Nanobody design against an alpha-L-rhamnosidase C-terminal domain

This site asks a binder to satisfy exposed backbone groups along β-strands while accommodating a mixture of charged, aromatic and aliphatic side chains. The target is the alpha-L-rhamnosidase C-terminal domain-containing protein of Companilactobacillus kimchii, possibly one domain of it, and the binder is a 124-residue nanobody. All structures are predicted, and outcomes are computed from their interfaces rather than measured.

Target sequence: MVENIGGLSPIDPGYRKFKVVIPNDSRFSSSKLNYQSSNGLIKVNWKRVADKLMVQIHVPFNTTAQLIIKRKIKELGSGDYEFNV

Starting nanobody: QVKLEESGGGSVQTGGSLRLTCAASGRTFSLYSMGWFRQAPGKEREFVSGIDWDGELIGYADSVKGRFTISRDNAKNTVDLQMNSLKPEDTAIYYCAAQYGDDKGLTHGSFEYWGQGTQVTVSS

Predicted starting complex, target first:
């Protein structure tokens, strides 16, 4: 069973590939998620400031992420990303 | 098809700055996501930074975050990489890369078109 905590769930065992779903809820506010997987620390932070949604994601070395936001799907390699919508 | 040409490379001291520019010609630039990659001698080409076609998604490798800034100008058909606080380990050939659309992400394997590269050398 895939566990969906804060929009984070594994695609491959140990989160070698994982999925991040960002909620589309305009009432607010922010979220900070730090998840220590067996393949590294995953960070997913988002906040709504004015009419902008800011998302920051850290993808651990040798892992990949599938980011899902506003019906868009982005595949991200290891690194730090900012998505502003 | 799109054709990419890098410029702005050169030699600089540690702590210095350089601005790389990638000029795109051919097909409509505003439909392409853009990236910068680099390759040091004897090493594999590595991701440096990327920006999707509408500028909403920006990424940086851990080694450059906070020092490098990517930006794009769809009116001039360019993507720039401002490189500050340069270190000797930033020495490499820097390549501009492009992929059509925004649904493939910013991974190395998603980029279809590549420039010839521009050398950046950072001395102690």
């Amino acid at each position: 069973m895939v566990e969906n905590i804060g929009g984070l769930s594994p695609i491959d065992p140990g989160y070698r590939k994982f999925k991040v779903v960002i909620p589309n809820d305009s009432r607010f506010s922010s979220s900070k998620l730090n998840y220590q997987s067996s393949n590294g620390l995953i960070k997913v932070n988002w906040k709504r400031v004015a009419d902008k949604l800011m998302v920051q994601i850290h993808v651990p070395f040798n892992t990949t992420a599938q980011l899902i936001i506003k019906r868009k799907i982005k595949e991200l390699g290891s690194g730090d990303y900012e998505f502003n919508v | 098809q799109v054709k990419l040409e890098e410029s702005g490379g050169g030699s600089v001291q540690t702590g210095g700055s350089l601005r790389l520019t990638c000029a795109a010609s051919g097909r409509t630039f505003s439909l392409y996501s853009m990236g910068w990659f680099r390759q040091a001698p004897g090493k594999e080409r590595e991701f440096v930074s990327g920006i999707d076609w509408d500028g909403e998604l920006i990424g940086y490798a851990d080694s450059v975050k906070g020092r490098f800034t990517i930006s794009r100008d769809n009116a001039k058909n360019t993507v720039d990489l401002q490189m500050n606080s340069l270190k000797p380990e930033d020495t490499a050939i820097y390549y501009c890369a492009a992929q059509y659309g925004d649904d493939k992400g910013l991974t190395h394997g998603s980029f279809e078109y590549w420039g010839q590269g521009t050398q950046v050398t950072v001395s102690s």

Numbering is sequential along each chain, not by an antibody scheme. In the starting model, the binder's CDR2 and adjoining framework pair backbones with target Asp80, Glu82 and Asn84, while CDR3 lies against target Lys74, Glu75 and Leu76. Each candidate is made from, and compared with, the best design so far, called the template.

1. With serine in place of Glu56 and valine in place of Ile58, both in CDR2, the candidate outperforms the starting design in silico by a wide margin. Ser56 gives up glutamate's salt bridge to target Lys72 and its packing on Asn84 and Val85, but still rests on Phe83. Both positions keep their backbone hydrogen bonds, to target Asn84 and Glu82. Binder Asp102 also replaces Asp54 as a partner of Lys72. Neither substitution can be credited alone, and both enter the template.

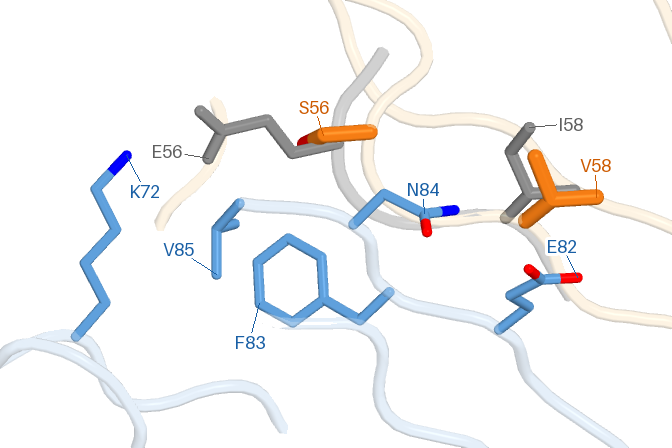
Serine for Glu56 and valine for Ile58 near target Lys72, Glu82, Phe83 and Asn84, with old side chains gray, new ones orange and target residues blue. Only one of the repeated predictions is pictured each time, with dashes for its possible hydrogen bonds; the text follows the consensus of the predictions, so the two can differ.

2. Histidine in place of Gly105, in CDR3, underperforms heavily in silico. Glycine only grazes target Lys74 and Glu75, whereas histidine packs against both and hydrogen-bonds to the Glu75 backbone. However, binder Phe47 loses target Tyr81, and Asp102 loses target Lys72. The added side chain may force the loop into a less favorable shape.

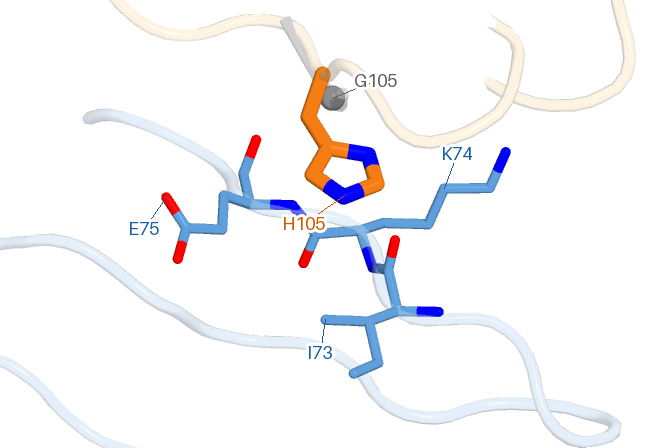
Histidine for Gly105 beside target Ile73, Lys74 and Glu75.

3. This candidate carries serine in place of Asp103 and isoleucine in place of Leu106, both in CDR3, and it greatly underperforms in silico. Position 103 is peripheral before and after. Ile106 still meets target Tyr81 but lacks leucine's backbone hydrogen bond to Glu75, and binder Phe47 leaves Tyr81. Branching next to the backbone could disturb the pairing, although the substitutions are not separated.

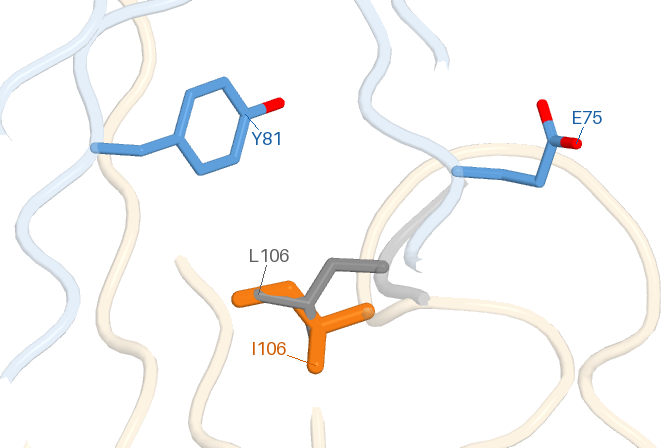
Isoleucine for Leu106 with target Glu75 and Tyr81.

4. Arginine in place of Trp53 and isoleucine in place of Val58, both in CDR2, leave performance about level in silico, so the template stays. Neither residue at 53 has a lasting target contact, and both residues at 58 bond to target Glu82 through the backbone. Binder Asp102 loses its salt bridge to target Lys72 at no evident cost.

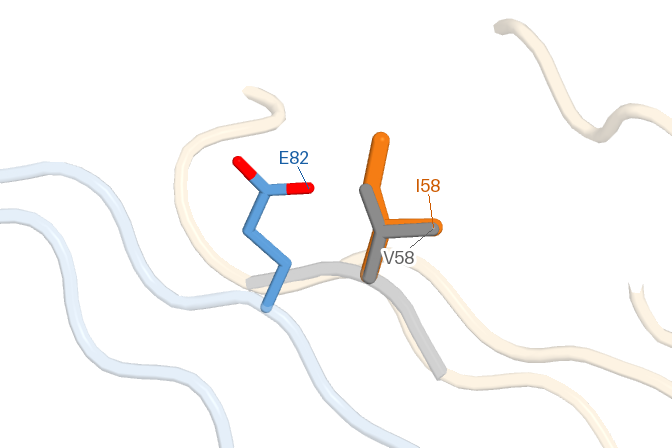
Isoleucine for Val58 next to target Glu82.

5. Glutamate in place of Asp102, in CDR3, outperforms the template in silico and is carried forward. Aspartate forms salt bridges with target Lys72 and Lys74, while glutamate retains only the backbone hydrogen bond involving Lys74. The contacts do not explain the gain, but those salt bridges appear dispensable.

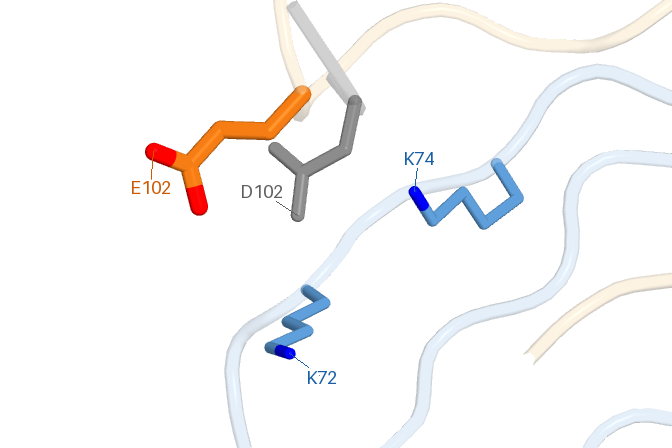
Glutamate for Asp102 near target Lys72 and Lys74.

6. Given tyrosine in place of Gly105, the nanobody underperforms severely in silico. The light CDR3 contact with target Lys74 and Glu75 gives way to a complex that cannot be modelled reliably. Together with the histidine result, this suggests that the loop needs glycine's small size or backbone freedom.

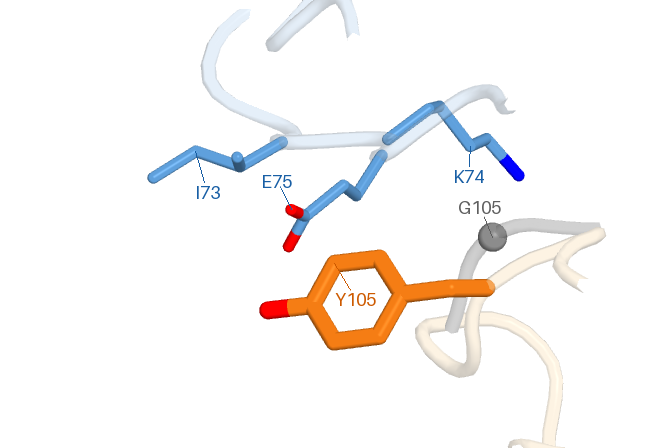
Tyrosine for Gly105 beside target Ile73, Lys74 and Glu75.

7. Glutamine in place of Leu57 in CDR2, combined with phenylalanine in place of Thr107 in CDR3, sharply underperforms in silico. In the template, Leu57 nestles among target Lys74, Leu76, Tyr81 and Phe83, and Thr107 lies on Glu75 and Leu76. The candidate has no dependable placement. A polar amide would suit that largely hydrophobic cluster poorly, but the bulky phenylalanine could also be responsible.

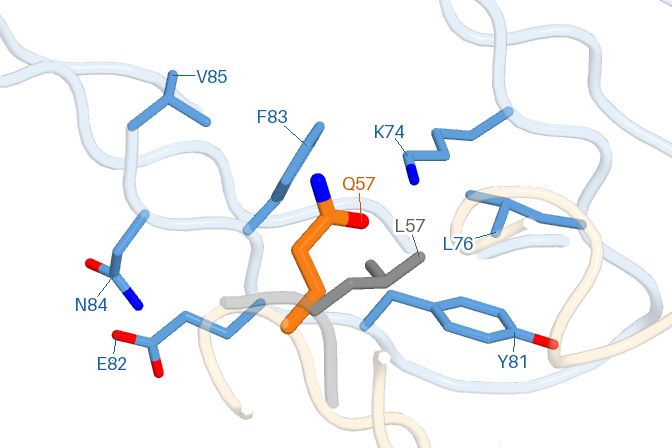
Glutamine for Leu57, laid onto the template's pose among target Lys74, Leu76, Tyr81 and Phe83.

8. Valine in place of Leu57, on its own, also underperforms by a large margin in silico. The prediction settles on no trustworthy arrangement. Valine is nonpolar but shorter, and probably cannot span the target surface from Lys74 and Phe83 to Leu76 and Tyr81 as leucine does.

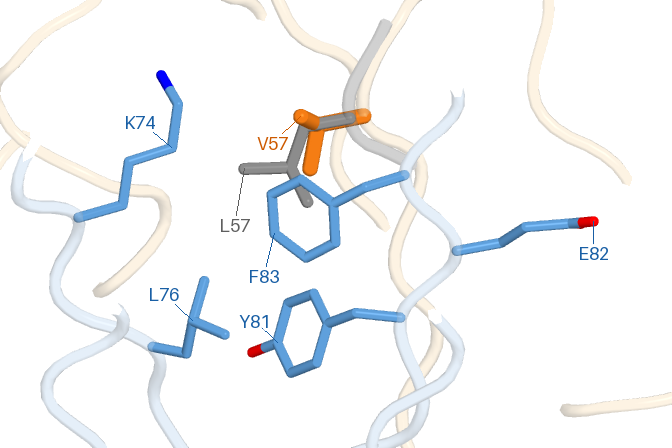
Valine for Leu57 with target Lys74, Leu76, Tyr81 and Phe83.

9. With isoleucine in place of Gly59, in CDR2, the candidate underperforms drastically in silico. Glycine skims target Asp80 and Tyr81, between the binder residues that pair with the target backbone. The new complex is too uncertain to inspect, but a branched side chain could plausibly wedge the strands apart.

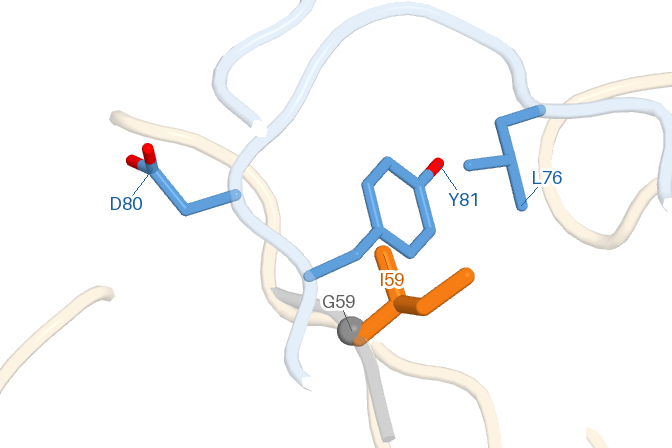
Isoleucine for Gly59, laid onto the template's pose near target Leu76, Asp80 and Tyr81.

10. Isoleucine in place of Leu57 strongly underperforms in silico. No credible docking replaces leucine's fit against target Leu76, Tyr81 and their neighbors. Because the two side chains are isomers of similar hydrophobicity, the position of the branch is the likely issue.

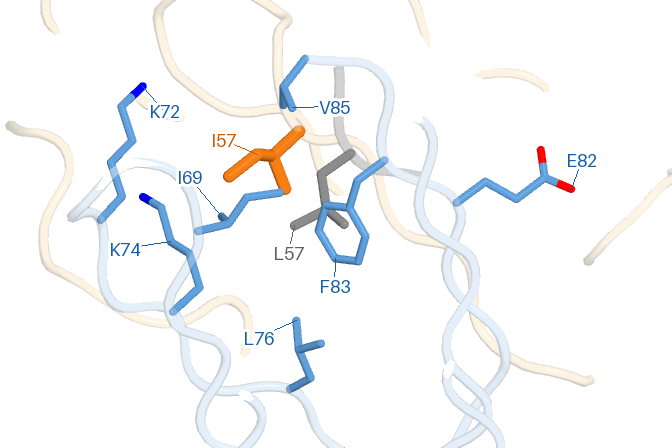
Isoleucine for Leu57 near target Lys74, Leu76 and Phe83.

11. The candidate with leucine in place of Thr107, in CDR3, outperforms in silico and becomes the template. Threonine packs on target Glu75 and Leu76; leucine packs on Glu75 and Thr64 and adds a backbone hydrogen bond to Glu75. Binder Leu106 gains a backbone bond to target Gly77, while binder His108 settles on Gly77 and bonds to the Ser78 backbone. The longer nonpolar side chain seems to seat this stretch of loop more closely, outweighing the loss of binder Phe47's contact with target Tyr81.

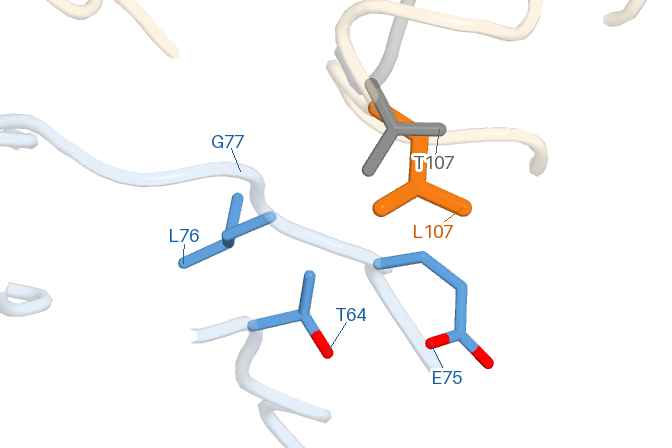
Leucine for Thr107 with target Thr64, Glu75, Leu76 and Gly77.

12. Lysine in place of Val58 and leucine in place of Gly59 together underperform markedly in silico. These CDR2 positions normally run alongside target Asp80, Tyr81 and Glu82, but the candidate's placement is unreliable. Crowding at 59 would fit the earlier isoleucine result, though lysine's share is unknown.

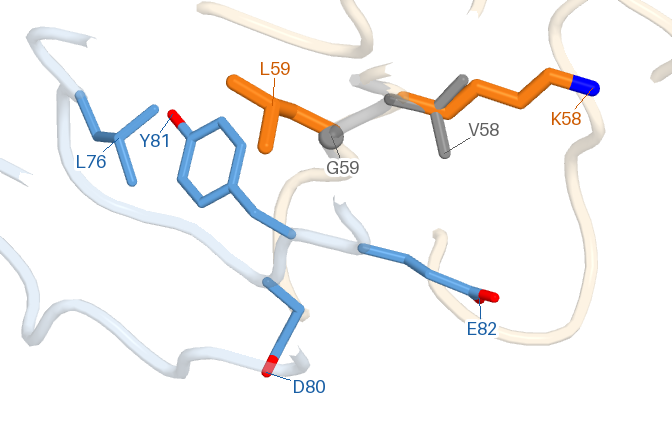
Lysine for Val58 and leucine for Gly59, laid onto the template's pose near target Asp80, Tyr81 and Glu82.

13. Glutamate in place of Leu106 underperforms greatly in silico. Leucine packs on target Tyr81 and bonds through its backbone to Glu75 and Gly77, whereas glutamate merely lies against Glu75. CDR3 appears to slip: binder Gly105 now pairs with Glu75, and Leu107 moves from target Thr64 and Glu75 to Tyr81. Binder Leu57 also loses target Leu76. A carboxylate is probably ill suited both to covering an aromatic ring and to approaching another acid.

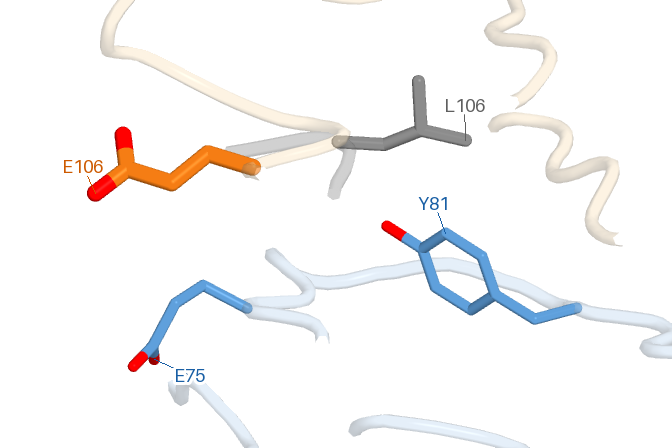
Glutamate for Leu106 with target Glu75 and Tyr81.

14. A CDR2 bearing alanine in place of Asp52 and isoleucine in place of Gly59 underperforms steeply in silico. Alanine cannot make aspartate's salt bridge to target Lys74, and the complex is not modelled with confidence. Since Ile59 alone has the same effect on an earlier template, this says little about the salt bridge's worth.

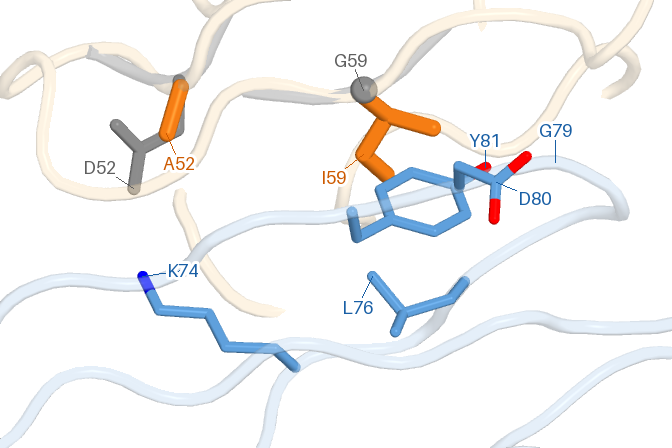
Alanine for Asp52 and isoleucine for Gly59, laid onto the template's pose near target Lys74, Asp80 and Tyr81.

15. Lysine in place of Ser56 roughly matches the template in silico and is not adopted. Both CDR2 residues rest on target Phe83 and pair backbones with Asn84. Binder Lys104 picks up a backbone bond to target Glu75 without clear benefit. Position 56 apparently accepts quite different side chains.

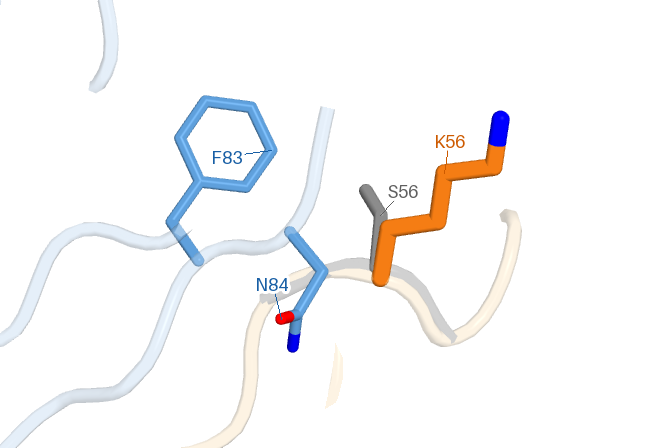
Lysine for Ser56 beside target Phe83 and Asn84.

16. With phenylalanine in place of Leu106, the candidate underperforms in silico, though less severely than with glutamate. It keeps the packing on target Tyr81 and the backbone bond to Glu75, and binder Phe47 returns to Tyr81. However, the bond to target Gly77 disappears, as do binder Leu107's backbone bond to Glu75, His108's packing on Gly77 and Leu57's contact with target Leu76. The ring seems suitably nonpolar but too large for the loop to lie close.

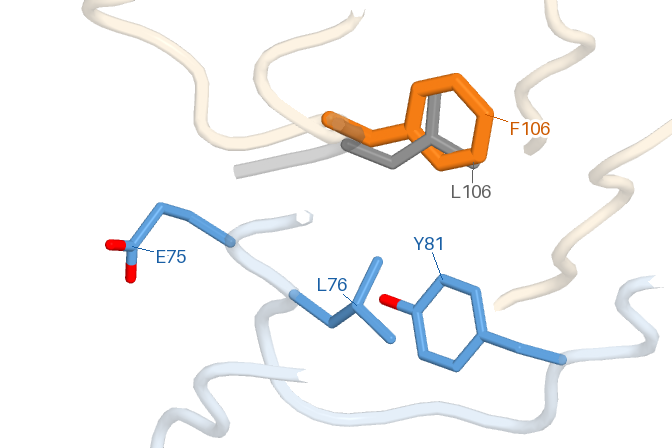
Phenylalanine for Leu106 with target Glu75, Leu76 and Tyr81.

17. Isoleucine in place of Leu57, now on the template containing Leu107, again underperforms by a wide margin in silico. This time the model shows isoleucine touching target Lys74 and Phe83 but missing Leu76 and Tyr81. That supports the inference that leucine's shape is needed to cover the whole cluster.

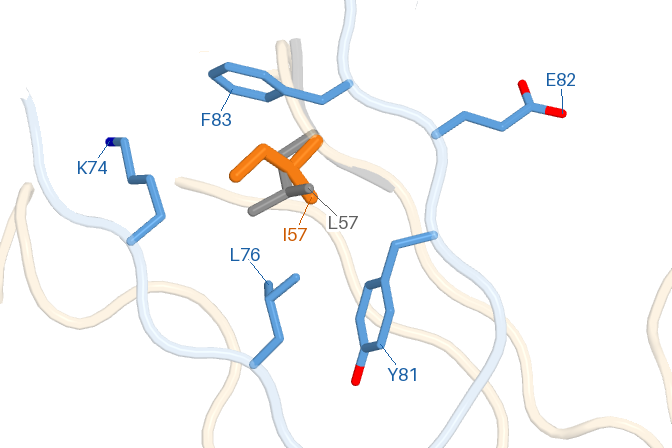
Isoleucine for Leu57 among target Lys74, Leu76, Tyr81 and Phe83.

18. Asparagine in place of Asp103 and aspartate in place of Leu106 give a candidate that heavily underperforms in silico. Position 103 loses its faint contact with target Ile73 and Lys74. Asp106 only brushes target Glu75, without leucine's backbone bonds or packing on Tyr81, and binder Leu107 comes away from Thr64 and Glu75. The resemblance to Glu106 implicates the acid, although Asn103 may contribute.

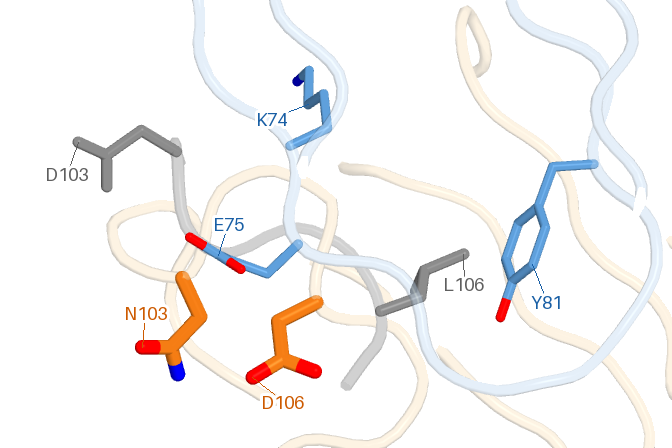
Asparagine for Asp103 and aspartate for Leu106 near target Lys74, Glu75 and Tyr81.

19. Tryptophan in place of Glu102 underperforms substantially in silico. The backbone hydrogen bond involving target Lys74 is lost, and the indole finds no steady partner. With both aspartate and glutamate preserving that bond, an acidic residue may help hold CDR3 near this lysine-bearing edge.

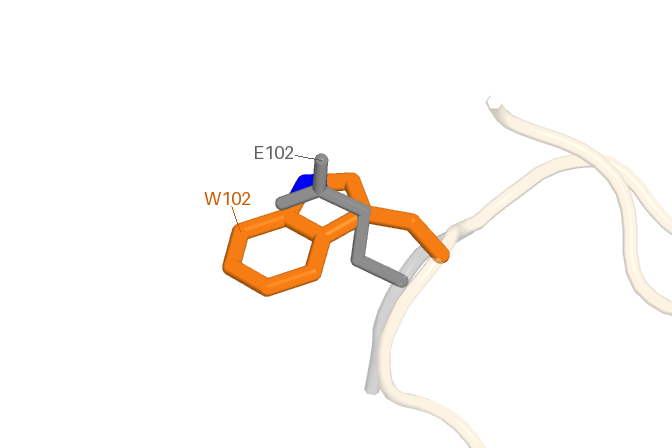
Tryptophan for Glu102, with no target residue close enough to be drawn.

The best design overall is candidate 11, which carries Ser56, Val58, Glu102 and Leu107. It far outperforms the starting nanobody in silico, and its interface is predicted with confidence.

Final sequence: QVKLEESGGGSVQTGGSLRLTCAASGRTFSLYSMGWFRQAPGKEREFVSGIDWDGSLVGYADSVKGRFTISRDNAKNTVDLQMNSLKPEDTAIYYCAAQYGEDKGLLHGSFEYWGQGTQVTVSS

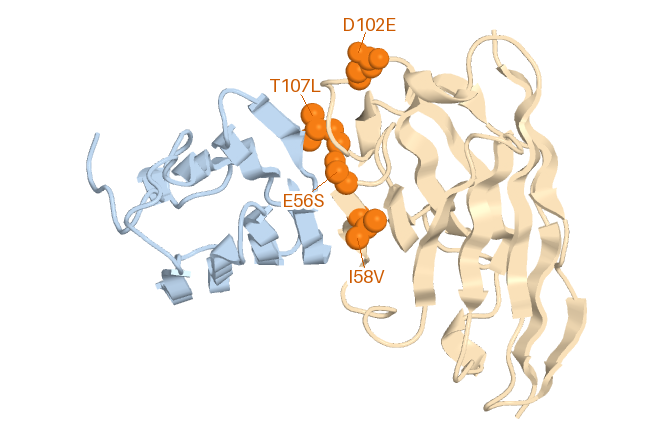
The final complex, with the target pale blue, the binder pale orange and side chains that differ from the start as orange spheres.

The predictions favor a binder that pairs backbones along both sides of this site. Binder positions 56, 58 and 60 meet target Asn84, Glu82 and Asp80, while Leu106, Leu107 and His108 follow target Glu75, Gly77 and Ser78. Nonpolar side chains of the appropriate shape complete the fit: leucine at 57 across target Lys74, Leu76, Tyr81 and Phe83, leucine at 106 on Tyr81, and leucine at 107 reaching Thr64. Glutamate is the preferred residue of those tried at 102. Serine or lysine serves at 56, and valine or isoleucine appears acceptable at 58. Binder Asp52 and Lys65 form salt bridges with target Lys74 and Asp80, but neither is tested alone.

The models disfavor bulk at binder Gly59 and Gly105, β-branched replacements for Leu57, acids or a phenyl ring at 106, and tryptophan at 102. They also give little reason to chase an extra salt bridge or local contact at the expense of backbone pairing and leucine packing.